# Reading the interface between a minibinder and yeast Gts1

The starting design is a 63-residue helical minibinder modelled against the Arf-GAP domain of Protein GTS1 from Saccharomyces cerevisiae. All structures and binding outcomes here are computed predictions, with no experimental measurements behind them.

Target sequence: DRELKELINSSENANKCGECGNFYPTWCSVNLGVFLCGRCASVHRKVFGSRDDDAFSNVKSLSMDRWTREDIDELVSLGGNKGNARFWNPKNVPFPFDGDDDKAIVEHYIRDKYILGKFRYDEIKPED

Starting binder: MKYRELTKEEVEEKIKTDPLFRMIYRSRFRKGSSAEEIAEKFKLLISKESVEYILYKFDKLEQ

Binder Pro19, Leu20 and Met23 in helix 2, along with Phe42 and Leu45, cover a nonpolar surface that includes target Phe56, Leu78, Phe87, Trp88 and Ile124. Binder Arg22 and Arg26 form salt bridges with target Glu74, as binder Lys31 and Lys41 do with target Asp54. The binder's opening loop and helix 4 meet the target's C-terminal tail around Pro126.

Each design is made from, and compared with, the best so far, called the baseline.

## Design 1: R4K

Should R4K be a priority when choosing binders to make?

Prediction: There is no particular reason, as computed binding is about unchanged. Binder Arg4, in the opening loop, hydrogen-bonds through its backbone to target Glu127. Lysine preserves the positive charge but only grazes that residue. Arg4 stays.

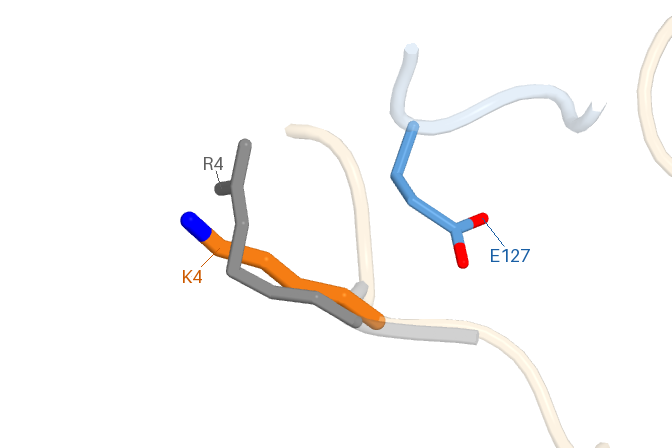
R4K beside target Glu127, with the old side chain gray, the new one orange and the target blue. Throughout, dashed lines are the polar contacts of just the one model drawn; the text counts only contacts that most of the models share.

## Design 2: L6Y

Assume L6Y is introduced. Is binding predicted to drop?

Prediction: Yes, it is predicted to drop. Binder Leu6, in the same loop, rests against target Pro126, whereas tyrosine finds no lasting contact. The binder shifts, and its Lys14 loses hydrogen bonds to the backbone of target Pro126 and Asp128. The larger ring may fit poorly beside the tail. Leu6 stays.

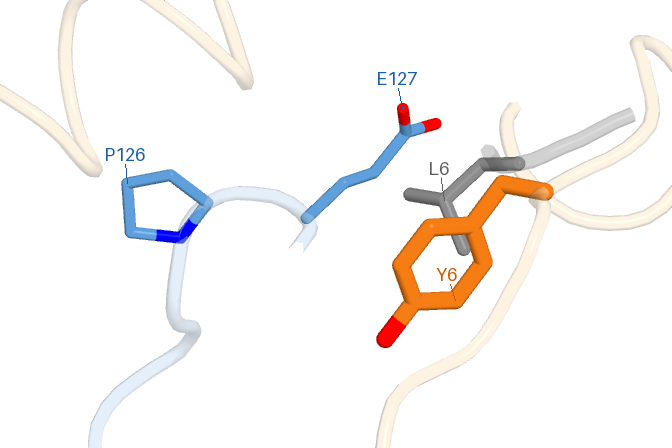
L6Y with target Pro126 and Glu127.

## Design 3: D18V

Is D18V predicted to improve on the baseline?

Prediction: No, the two come out roughly equal. Binder residue 18, just before helix 2, lies against target Phe87 as either aspartate or valine, suggesting that this contact does not depend on charge. Asp18 stays.

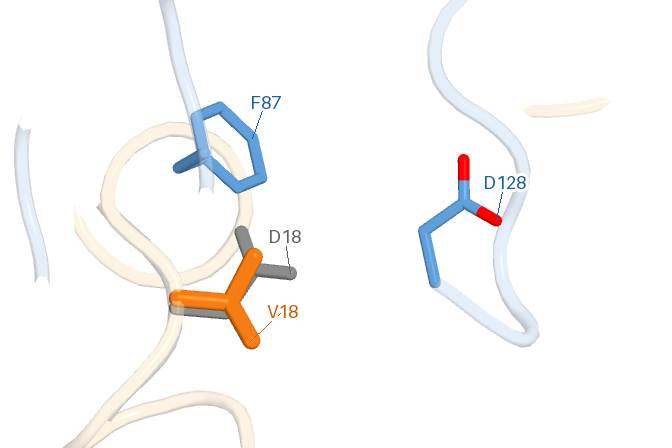
D18V with target Phe87 and Asp128.

## Design 4: S50A

Is the S50A variant a weaker or stronger partner for the target?

Prediction: Apparently neither, as modelled. Binder Ser50 in helix 4 touches target Pro126, and so does the similarly small alanine. The hydroxyl seems dispensable in this setting, and the baseline stands.

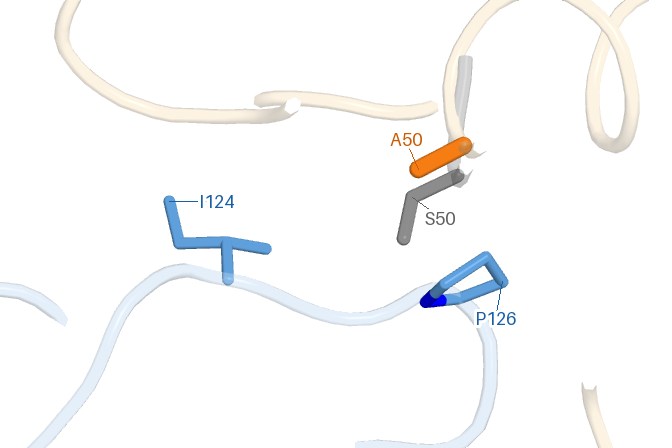
S50A with target Ile124 and Pro126.

## Design 5: R22N

Does R22N reduce how well the binder holds the target?

Prediction: No, the predicted hold is essentially unaffected. Replacing binder Arg22 in helix 2 with the shorter, neutral asparagine removes its salt bridge to target Glu74. Binder Arg26 gains hydrogen bonds to the backbone of target Asp53 and Ala55, which may compensate. Arg22 stays.

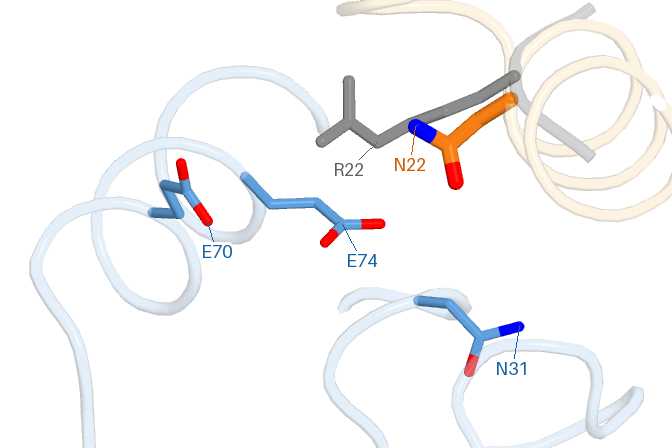
R22N with target Asn31, Glu70 and Glu74.

## Design 6: V51I

Does V51I deserve priority among binders to make?

Prediction: Yes, though computed binding rises only slightly. Binder residue 51 in helix 4 has no persistent contact with the target as valine or as the larger isoleucine, so the contacts do not explain the gain. V51I joins the baseline.

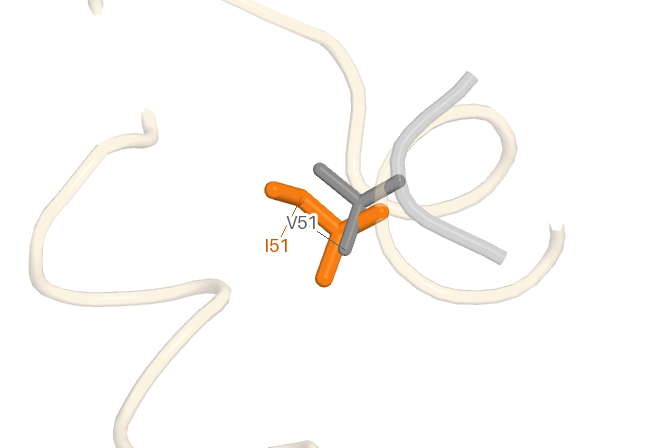
V51I, with no target residue near enough to draw.

## Design 7: L20F/M23L

Suppose L20F/M23L is introduced. Is binding expected to fall?

Prediction: Yes, it is predicted to fall sharply. In the baseline's helix 2, Leu20 meets target Ile124, while Met23 lies against target Phe56 and Trp88. The variant cannot be placed reliably on the target, so its contacts are unknown.

Both replacements are hydrophobic, which suggests a problem of shape: phenylalanine adds a rigid ring, and leucine puts a branch where methionine is slender and flexible. Either or both could be responsible, and neither is kept.

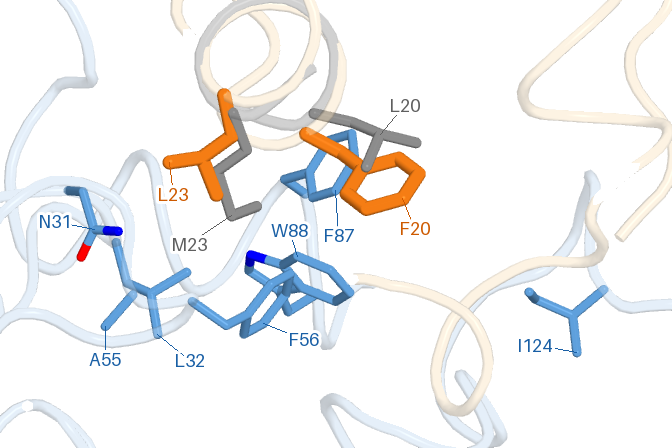
L20F/M23L with target residues including Phe56, Phe87, Trp88 and Ile124.

## Design 8: L20I/K31R/L44G/D59E

Is L20I/K31R/L44G/D59E predicted to be an improvement on the baseline?

Prediction: Yes, it is a predicted improvement. Binder Ile20 keeps leucine's contact with target Ile124 and also reaches target Phe87 and Trp88. Further along helix 2, Arg31 trades lysine's salt bridge with target Asp54 for bridges to target Asp52 and Asp53, while still touching Asp54. Arginine's broad charged group plausibly suits this acidic loop.

Binder Gly44 gives up leucine's contact with target Leu116, and its loop neighbour Leu45 loses a backbone hydrogen bond to target Ile124. Binder residue 59 in helix 4 makes no lasting contact before or after. No single mutation can be credited, and all four carry forward.

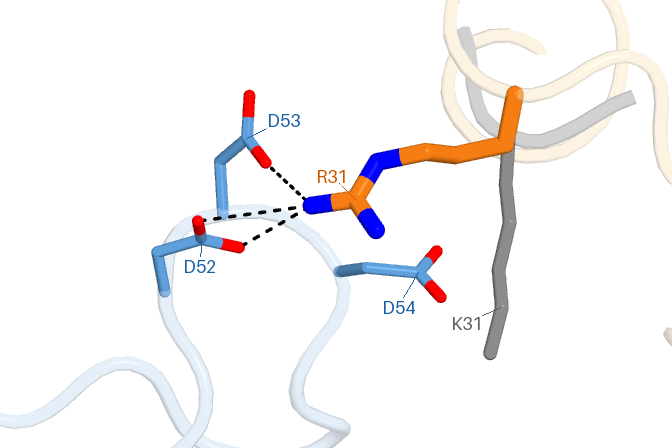
K31R with target Asp52, Asp53 and Asp54.

## Design 9: L45Y

Does L45Y make the binder a weaker or stronger partner?

Prediction: Weaker, it appears from the modelling. Binder Leu45, in the loop before helix 4, nestles against target Phe56, Trp88 and Ile124. Tyrosine instead meets target Leu116, Gly117 and Pro126 and hydrogen-bonds to target Arg120. These new contacts probably fail to repay the loss of packing on the aromatic patch. Leu45 stays.

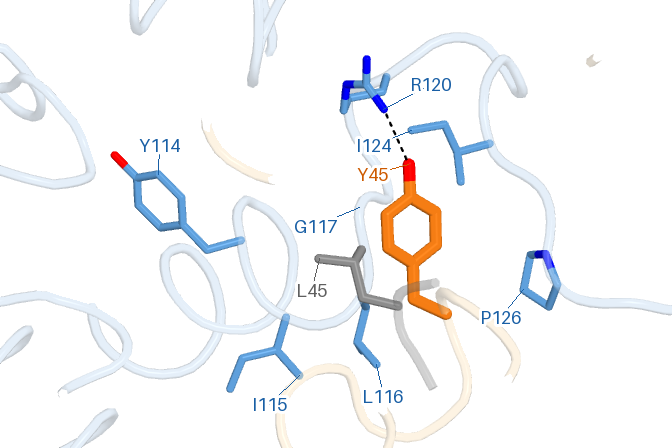
L45Y with target residues including Leu116, Gly117, Arg120 and Pro126.

## Design 10: Y3L/S33K

Does Y3L/S33K loosen the binder's hold on the target?

Prediction: No, the predicted hold becomes firmer. Like tyrosine, binder Leu3 touches target Lys125 and Pro126, but it adds packing against target Ile124 and a backbone-to-backbone hydrogen bond with Lys125. Binder Met1 also pairs its backbone with target Glu123 and Lys125. The smaller side chain may let the two chains lie closer together.

In the loop after helix 2, binder Lys33 forms a salt bridge to target Asp54, where serine has no stable contact. Either mutation could supply the gain, and both enter the baseline.

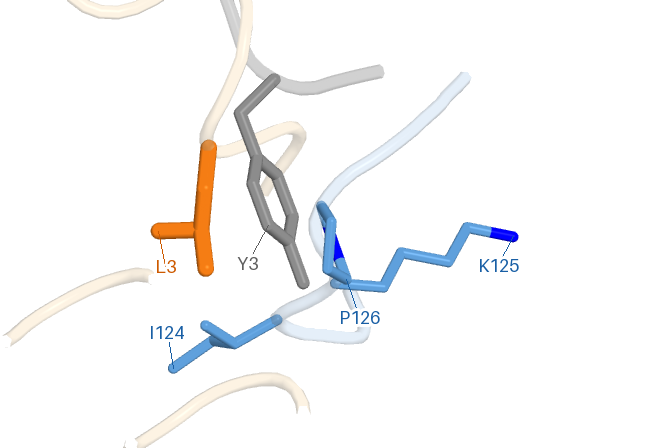
Y3L with target Ile124, Lys125 and Pro126.

## Design 11: L3E/R4K/R26K/S50T

Should L3E/R4K/R26K/S50T be a priority to make?

Prediction: No, move it down the list, as computed binding falls. Binder Glu3 loses leucine's packing and backbone bond along the target's tail and sits near the like-charged target Asp122. Binder Met1 loses its backbone pairing too. Binder Lys4 only brushes target Glu127, giving up arginine's salt bridge there and its backbone bond to target Pro126.

Binder Lys26 keeps the bridge to target Glu74 but leaves target Asp53. Binder Thr50 retains serine's hydrogen bond to the backbone of target Ile124 and adds packing. Charge repulsion at binder position 3 is a plausible cause of the decline, though it is not isolated. None of these mutations is kept here.

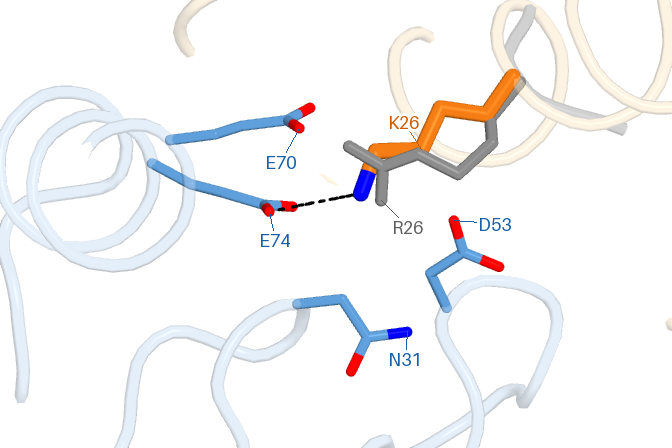
R26K with target Asn31, Asp53, Glu70 and Glu74.

## Design 12: R4K/S50A

Assume R4K/S50A is introduced. Is binding predicted to drop?

Prediction: No, it is predicted to stay about level. Binder Lys4 exchanges arginine's bonds to target Pro126 and Glu127 for packing against Glu127 and a hydrogen bond to the backbone of target Asp128. Binder Ala50 lacks the hydroxyl that bonds to target Ile124. As in their separate tests, both mutations seem tolerated, and the baseline stands.

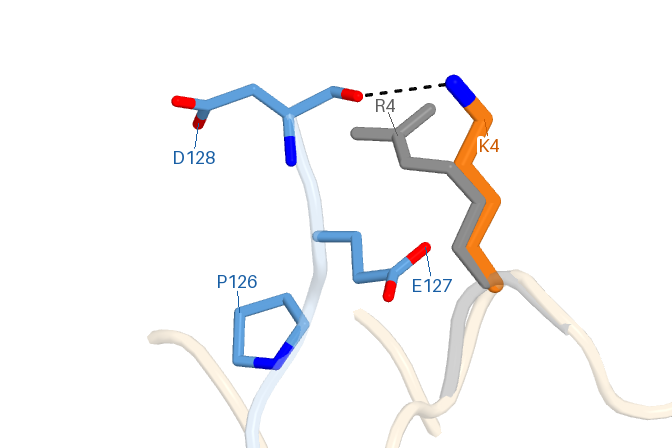
R4K with target Pro126, Glu127 and Asp128.

## Design 13: R26K

Does R26K alone reduce the binder's hold?

Prediction: No, the modelled hold becomes slightly firmer. Binder Lys26 preserves arginine's salt bridge to target Glu74 and drops its contact with target Asp53. Binder Arg22 gains a bridge to target Glu70, so the slimmer lysine may help neighbouring charges settle along this acidic helix. R26K carries forward.

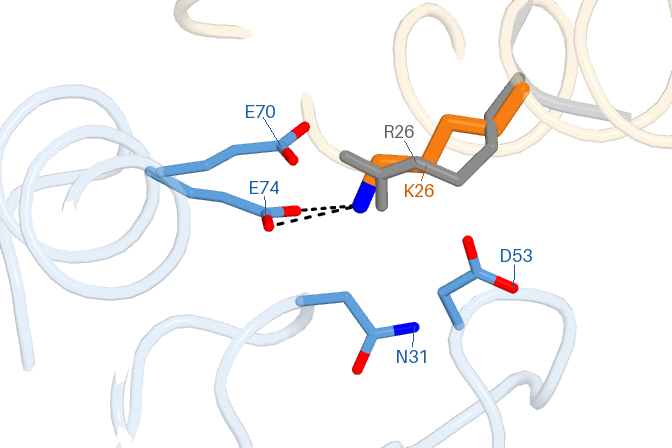
R26K beside target Asn31, Asp53, Glu70 and Glu74.

## Design 14: M1K/R31A/K43L/S50M

Is the M1K/R31A/K43L/S50M variant a weaker or stronger partner?

Prediction: Much weaker, by the computed result. Binder Lys1 loses methionine's packing against target Ile124 and its backbone pairing with the tail. Binder Ala31 still touches target Asp54 but cannot form arginine's bridges to target Asp52 and Asp53.

In the loop after helix 3, binder Leu43 rests against target Ile115, which lysine only skims. Binder Met50 swaps serine's hydrogen bond for packing against target Ile124 and Pro126. The lost pairing and salt bridges likely outweigh the added nonpolar contact, although each mutation's share is unknown. All four are set aside.

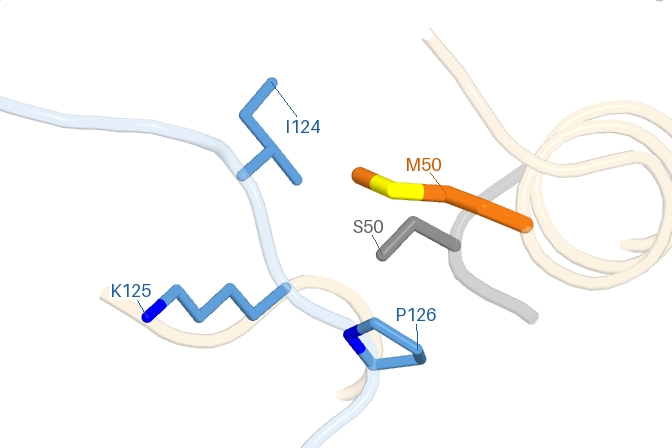
S50M with target Ile124, Lys125 and Pro126.

## What this target wants from a binder

Design 13 is the best overall. It carries Y3L/L20I/R26K/K31R/S33K/L44G/V51I/D59E and is predicted to bind far better than the start, with a confidently modelled interface.

Final binder: MKLRELTKEEVEEKIKTDPIFRMIYKSRFRRGKSAEEIAEKFKGLISKESIEYILYKFEKLEQ

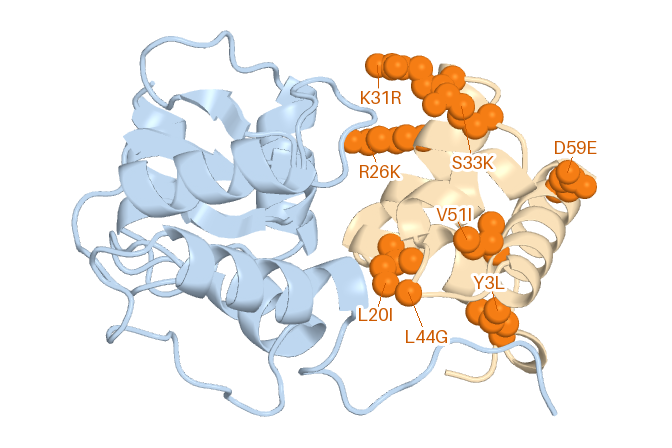
The final complex, with the target pale blue, the binder pale orange and side chains that differ from the start as orange spheres.

The predictions favor a closely fitted nonpolar centre, with binder Pro19, Ile20, Met23, Phe42 and Leu45 covering target Phe56, Phe87 and Trp88. Around it they favor positive side chains: binder Arg31, Lys33 and Lys41 facing target Asp52 to Asp54, and binder Arg22, Lys26 and Arg30 facing target Glu70 and Glu74. They also favor nonpolar Met1 and Leu3 in a binder segment that pairs its backbone with the target's tail. Binder positions 4, 18, 22 and 50 tolerate the single substitutions tried.

The predictions argue against tyrosine at binder position 6 or 45, and against L20F/M23L together. Less certainly, because the evidence comes from combined mutations, they discourage charged side chains at binder positions 1 and 3 and removing the positive charge at position 31.